The target was a CopG family transcriptional regulator from Campylobacterales.

Target sequence: MKKTLFLTLVAATLSYAQMAKEMTVYKTPYCGCCGEWVKAMKKEGFKINTIVKNDINDIKQQNGITAGTSSCHTALIDGYVIEGHVDYSAIKRLLTDKPKDVKGLTVPGMVVGSPGMEMGNKKDPYNILAIKKDGTTEIYEKH

Starting minibinder: SEEEELLEDFFMMFMKFAKALRKLIQKLSEKGLSQKEYQIAMDIYWKFMSIMYMEMKKVYKELKQ

Structure prediction before any mutation:
């Protein structure tokens, strides 16, 4: 009897169920790199509902996105905002930790080598920022 | 190949320019652009950047054939 194999299978299914949460992604019709990010998130197991709008600035304002934290697309999941080309691992950690003082995560701008922005092996370093409920930001992860 | 490396280098230079442009737009918003003016500038910026990235990625994929 292989009880250790059964326990590992149970743990894997619990992790998969956590990753099945629905993410709503707002993007413009001309944002192809937003689409590449959506594909990457689907591949990692998110269920994605994409809403295509010519203007998503109201969605950004409603979710506390400012000039210094904005990117090309805005996603919502489990009460958090995910702005731009944020890595899957950071989103997973956010949804596991459920910090009470954080509104969301952002990768401001469009950064070479971030998810959906790949070009060969080239990558710039970037920070994933936590957007705090008090309107400040702090480094969430260094990449 | 030499062509692939040249395109990668061009992309890196283009993205450095793009980062500088975004930061300039942000500084101008702090110095008195209205919220609407900032939104228009950034909407144009996001569109330009997405189109440029996708076109360069398409050429890059063709070079890897």
């Amino acid at each position: 009897m292989k009880k250790t194999l059964f326990l590992t299978l149970v743990a894997a299914t619990l992790s998969y169920a956590q990753m099945a949460k629905e993410m709503t992604v707002y993007k413009t019709p001309y944002c192809g790199c937003c689409g590449e990010w959506v594909k990457a998130m689907k591949k990692e197991g998110f269920k994605i509902n994409t809403i295509v709008k010519n203007d998503i600035n109201d969605i950004k304002q409603q979710n506390g996105i400012t000039a210094g934290t904005s990117s090309c697309h805005t996603a919502l999941i489990d009460g958090y905002v995910i702005e731009g080309h944020v890595d899957y691992s950071a989103i997973k950690r956010l949804l596991t930790d459920k910090p009470k003082d954080v509104k969301g995560l952002t990768v401001p701008g469009m950064v070479v080598g971030s998810p959906g922005m790949e070009m060969g092996n080239k990558k710039d370093p970037y920070n994933i920022l936590a957007i705090k409920k008090d309107g400040t930001t702090e480094i969430y992860e260094k990449h | 190949s030499e062509e692939e490396e040249l395109l990668e280098d061009f992309f890196m230079m283009f993205m450095k320019f793009a980062k500088a442009l975004r930061k300039l737009i942000q500084k101008l918003s702090e110095k008195g652009l209205s919220q609407k003016e900032y939104q228009i500038a950034m909407d144009i910026y996001w569109k330009f950047m997405s189109i440029m990235y996708m076109e360069m990625k398409k050429v890059y994929k063709e070079l890897k054939q």

All structures and outcomes described here were computed, and none was measured in the laboratory.

## Variant 1: Tyr53 and Phe56's forerunner, Met56

Phenylalanine in place of both Tyr53 and Met56, on the binder's second helix, was predicted to improve binding. Tyr53 had lain against target Cys33 and the Gly116 to Met119 loop, hydrogen bonding to the Glu118 backbone. Lacking the hydroxyl, Phe53 kept only Cys33 and Met117, while position 56 still just grazed target Met119. These thinner contacts did not explain the gain. Both mutations were carried into the template, the best design so far.

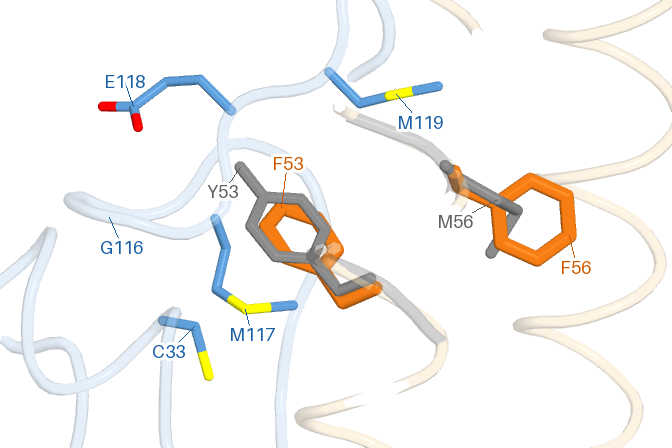
Phenylalanine in place of Tyr53 and Met56, with old side chains gray, new ones orange, and target Cys33 and Gly116 to Met119 blue. These views use one predicted model apiece and draw its polar contacts as dashes; some don't hold up in repeat predictions, and the text doesn't count them.

## Variant 2: Arg22 and Tyr60

Histidine in place of Arg22 and glutamate in place of Tyr60 left predicted binding about the same. On the first helix, His22 scarcely reached target Gly109, where arginine had packed. On the second, Glu60 stayed against target Met119 and exchanged packing on Gly120 for a hydrogen bond to its backbone. Neither mutation was kept.

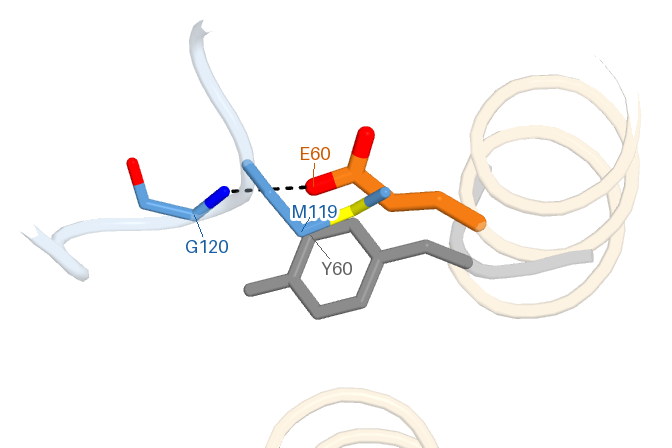
Glutamate in place of Tyr60, beside target Met119 and Gly120.

## Variant 3: Met15 and Gln35

Alanine in place of Met15, with isoleucine in place of Gln35, was predicted to be harmful, and the template stood. Met15 had reached from the first helix onto target Val112, which alanine only brushed. Position 35 stayed at the fringe of target Gln61, so lost hydrophobic packing at 15 seemed the likelier cause.

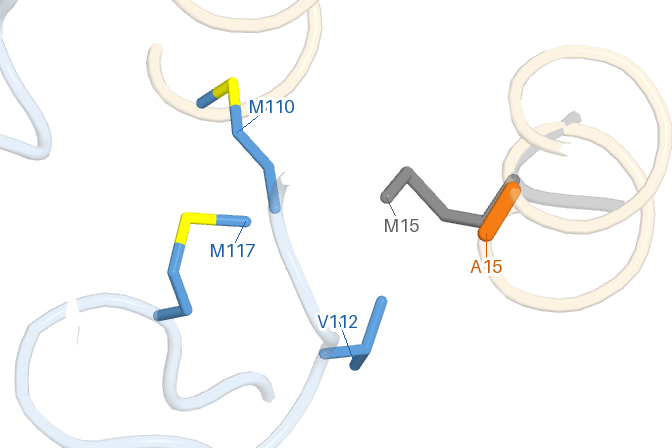
Alanine in place of Met15, near target Met110, Val112 and Met117.

## Variant 4: Gln39 and Ser50

Arginine in place of Gln39 and lysine in place of Ser50 brought a large predicted loss and were dropped. Gln39 had rested on target Asn57, and Ser50 on target Cys31. The variant could not be placed reliably, so its contacts were unknown. A long, charged lysine may not have fitted where serine sat, although the arginine could also have contributed.

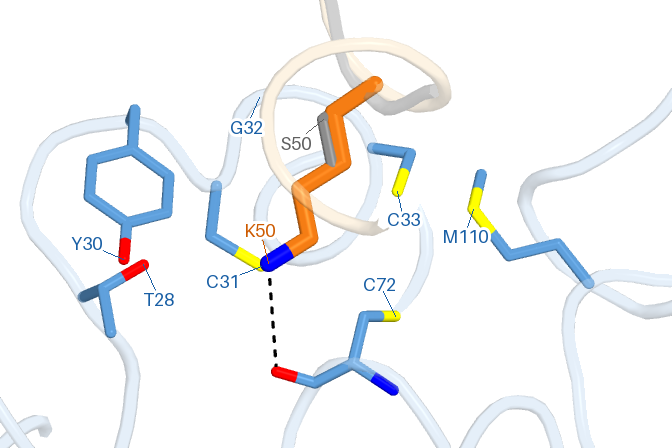
Lysine in place of Ser50, near target Tyr30 to Cys33, Cys72 and Met110.

## Variant 5: Lys47 and Lys57

Arginine in place of both Lys47 and Lys57 was predicted to be harmless. Arg47 leaned on target Tyr30 as lysine had. Arg57 turned glancing contacts into a salt bridge with target Glu36 and packing on Met119. That brought no evident advantage, perhaps because water competes for such charges, and the template kept its lysines.

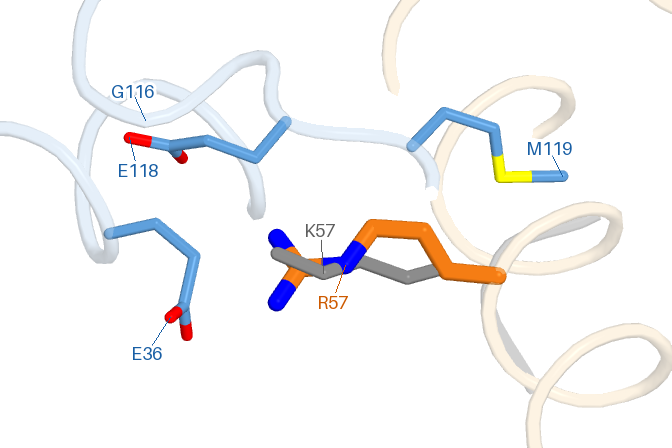
Arginine in place of Lys57, with target Glu36, Glu118 and Met119.

## Variant 6: Gln35 and Phe56

Asparagine in place of Gln35 and tyrosine in place of Phe56 were predicted to impair binding and were discarded. Position 35 remained marginal to target Gln61. Tyr56 settled onto target Met119, but the binder's Tyr60 lost its hold there, suggesting that the two rings competed for one methionine.

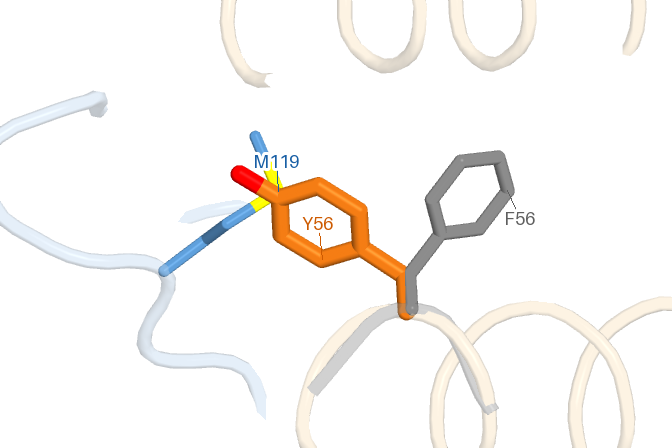
Tyrosine in place of Phe56, next to target Met119.

## Variant 7: Glu2 and Met49

With lysine in place of Glu2 and alanine in place of Met49, predicted binding hardly changed, so the template stayed. Position 2 made no lasting target contact in either form. Ala49 still touched target Met110, now joined by the binder's Ser50, while binder Ile51 met target Tyr30. These neighbors may have compensated for the smaller side chain.

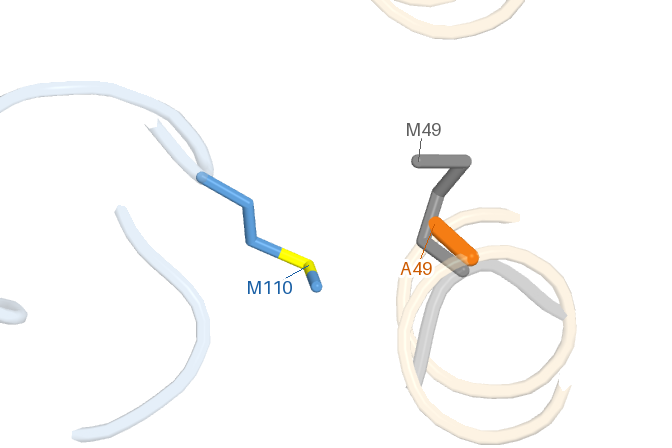
Alanine in place of Met49, beside target Met110.

## Variant 8: Glu8 and Gln26

Valine in place of Glu8 and isoleucine in place of Gln26, both on the first helix, were predicted to be neutral. Val8 lay against target Lys122 and Ile26 against target Ala67, like their predecessors. Neither contact appeared to need a polar side chain, but the pair was not adopted.

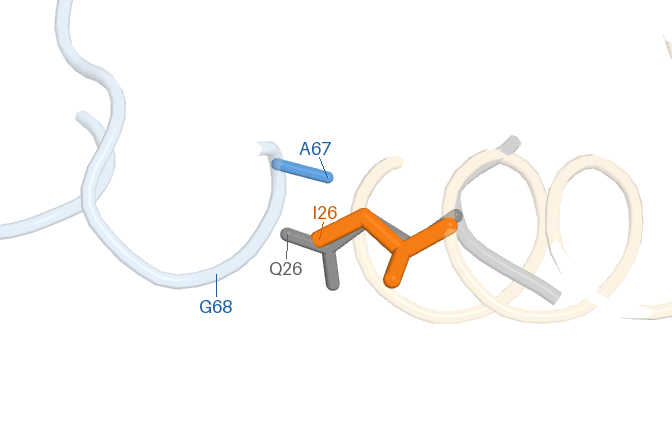
Isoleucine in place of Gln26, by target Ala67 and Gly68.

## Variant 9: Ser50 and Phe56

Aspartate in place of Ser50, with tryptophan in place of Phe56, was predicted to impair binding severely. Asp50 added hydrogen bonds to the backbone of target Gly32 and Cys33, and Trp56 packed against target Met119. However, binder Phe11 left target Val112, and binder Phe53 left target Cys33. Burying a carboxylate or accommodating the larger ring may have cost more than the new contacts repaid. Both mutations were dropped.

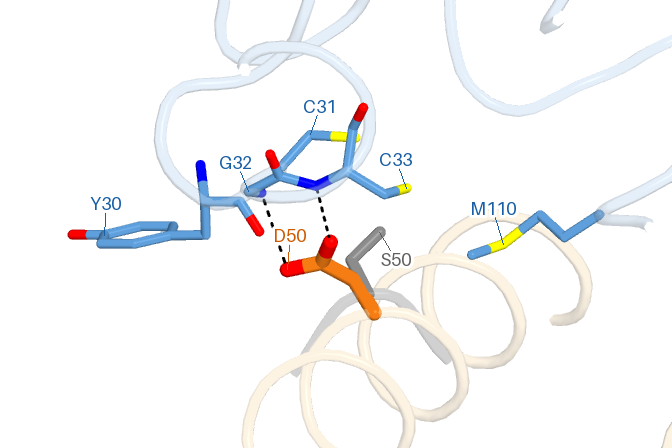
Aspartate in place of Ser50, with target Tyr30 to Cys33 and Met110.

## Variant 10: Met12 and Trp46

Lysine in place of Met12 and serine in place of Trp46 gave a predicted loss and were rejected. From the second helix, Trp46 had spanned target Ser70, Ser71, Cys72, Gly109 and Met110, whereas serine merely skimmed Tyr30 and Met110. Lys12 gave up methionine's packing on target Val112 and Lys122. Either loss could have mattered, and new salt bridges elsewhere did not make up the difference.

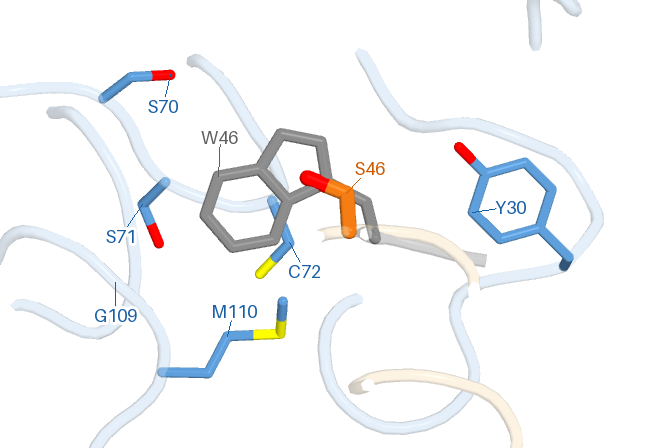
Serine in place of Trp46, among target Ser70 to Cys72, Gly109 and Met110.

## Variant 11: Glu8 and Asp43

Lysine in place of Glu8 and glutamate in place of Asp43 were predicted to be harmful, leaving the template unchanged. Glu43 escaped the like charge of target Asp55 but forfeited the hydrogen bond to Asn57. Lys8 still lay against target Lys122, now pairing two positive charges. Repulsion, the missing bond or both could have been responsible.

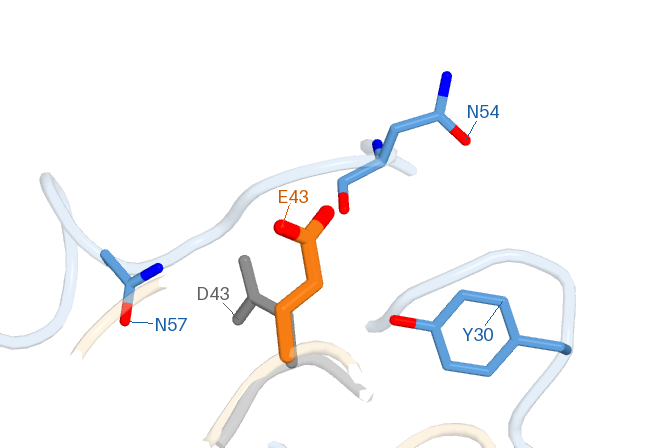
Glutamate in place of Asp43, near target Tyr30, Asn54 and Asn57.

## Variant 12: Trp46 and Phe48

Aspartate in place of Trp46 and isoleucine in place of Phe48 produced a large predicted loss, and neither was retained. Of tryptophan's target partners, Asp46 kept only Met110, setting a charge beside an uncharged patch. Position 48 had no stable target contact before or after, which pointed to 46, although an effect on the binder's fold remained possible.

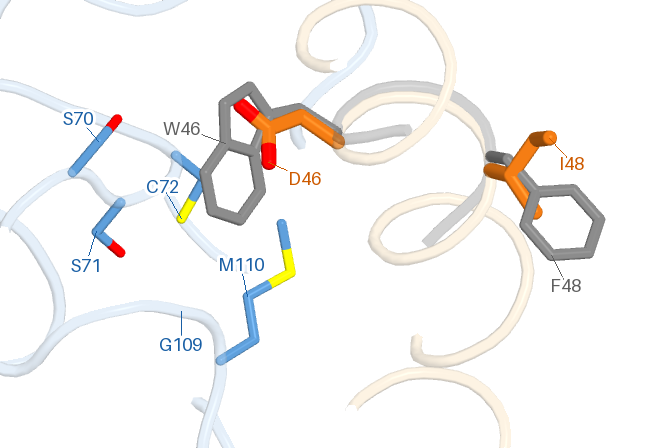
Aspartate in place of Trp46 and isoleucine in place of Phe48, with target Ser70 to Cys72, Gly109 and Met110.

## Variant 13: Trp46 and Phe56

Asparagine in place of Trp46, alongside leucine in place of Phe56, was predicted to impair binding and was set aside. Asn46 held only target Met110, and position 56 remained peripheral to target Met119. The binder's Arg22 and Tyr38 gained hydrogen bonds to the target backbone, apparently too little to replace the broad indole ring.

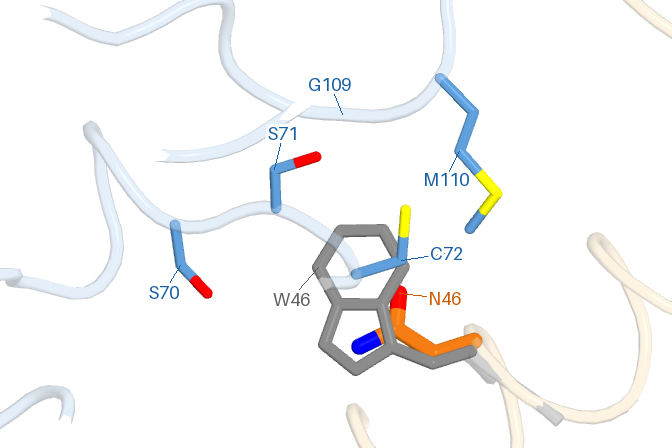
Asparagine in place of Trp46, facing target Ser70 to Cys72, Gly109 and Met110.

## Variant 14: Lys47 and Phe56

Tyrosine in place of Lys47 and arginine in place of Phe56 were predicted to be very harmful and went no further. Lys47 had packed against target Tyr30, while Phe56 had hardly reached target Met119. No dependable model of the complex emerged, so contacts could not explain the loss.

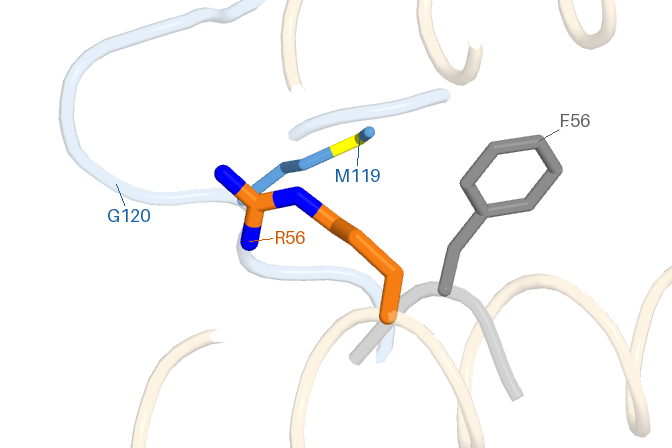
Arginine in place of Phe56, near target Met119 and Gly120.

## Variant 15: Met54 and Phe56

Phenylalanine in place of Met54 and leucine in place of Phe56 led to a large predicted loss, and the template held. Position 54 still rested on target Gly32 and position 56 still grazed target Met119, so the contacts offered little explanation. A rigid ring may have suited the target helix at Gly32 less well than flexible methionine.

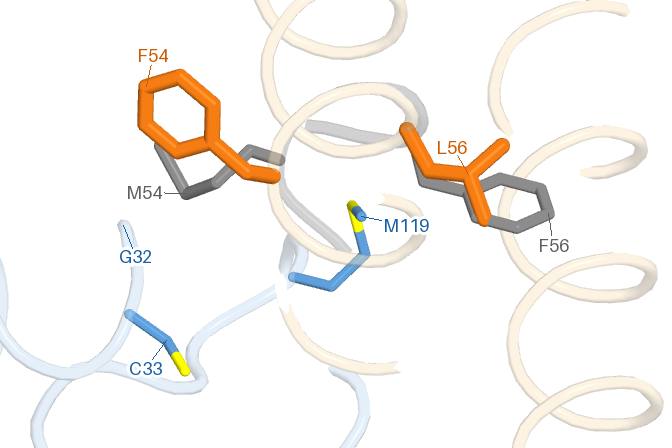
Phenylalanine in place of Met54 and leucine in place of Phe56, with target Gly32, Cys33 and Met119.

## Variant 16: Phe11 and Gln26

Methionine in place of Phe11 and tryptophan in place of Gln26 were predicted to be helpful, and both were kept. Met11 preserved the packing on target Val112 and Met119, while Trp26 extended the contact from target Ala67 to Gly68. Binder Arg22 also gained a hydrogen bond to the Ala67 backbone, and binder Met15 regained target Met110. A flat ring covering small loop residues plausibly helped, but neither mutation was tested alone.

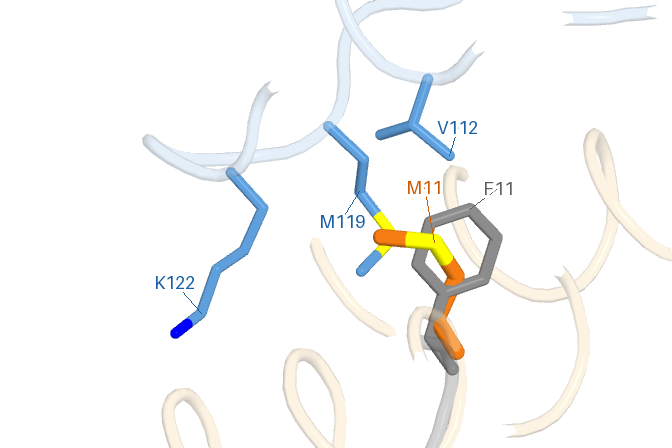
Methionine in place of Phe11, among target Val112, Met119 and Lys122.

## What the target wanted

Variant 16 was the best design overall, with a confidently modelled interface and a predicted gain over the start. It carried the new residues Met11, Trp26, Phe53 and Phe56.

Final sequence: SEEEELLEDFMMMFMKFAKALRKLIWKLSEKGLSQKEYQIAMDIYWKFMSIMFMEFKKVYKELKQ

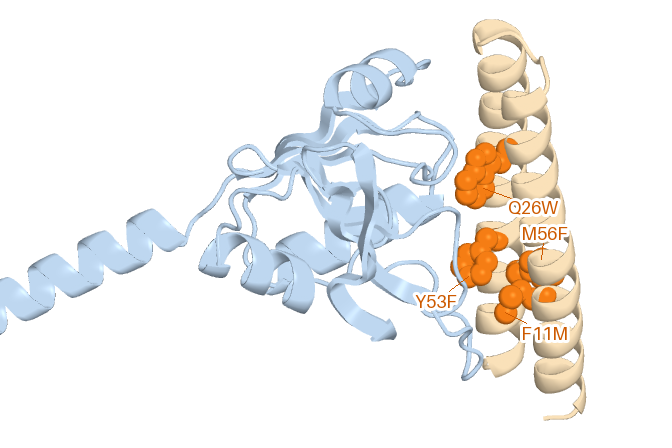
The final complex, with the target pale blue, the binder pale orange and the mutated side chains as orange spheres.

The predictions favored broad, mostly nonpolar packing over the target's loops. On the binder's first helix, that meant methionines at 11, 12 and 15 around target Val112, and tryptophan at 26 over target Ala67 and Gly68. On the second, it meant Trp46 bridging the target's Ser70 and Met110 loops, a small neutral Ser50 at target Cys31, Phe53 on target Met117 and a flexible Met54 at target Gly32. Binder Asp43 supplied a hydrogen bond to target Asn57, while binder positions 22, 49, 57 and 60 tolerated the substitutions tried.

The predictions disfavored variants with a small polar residue at binder position 46, a charge at 50, alanine at 15, lysine at 8 or 12, or phenylalanine at 54. Every variant that replaced Phe56 also fared worse, despite its slight contact. Because mutations always came in pairs, each of these preferences remained an inference.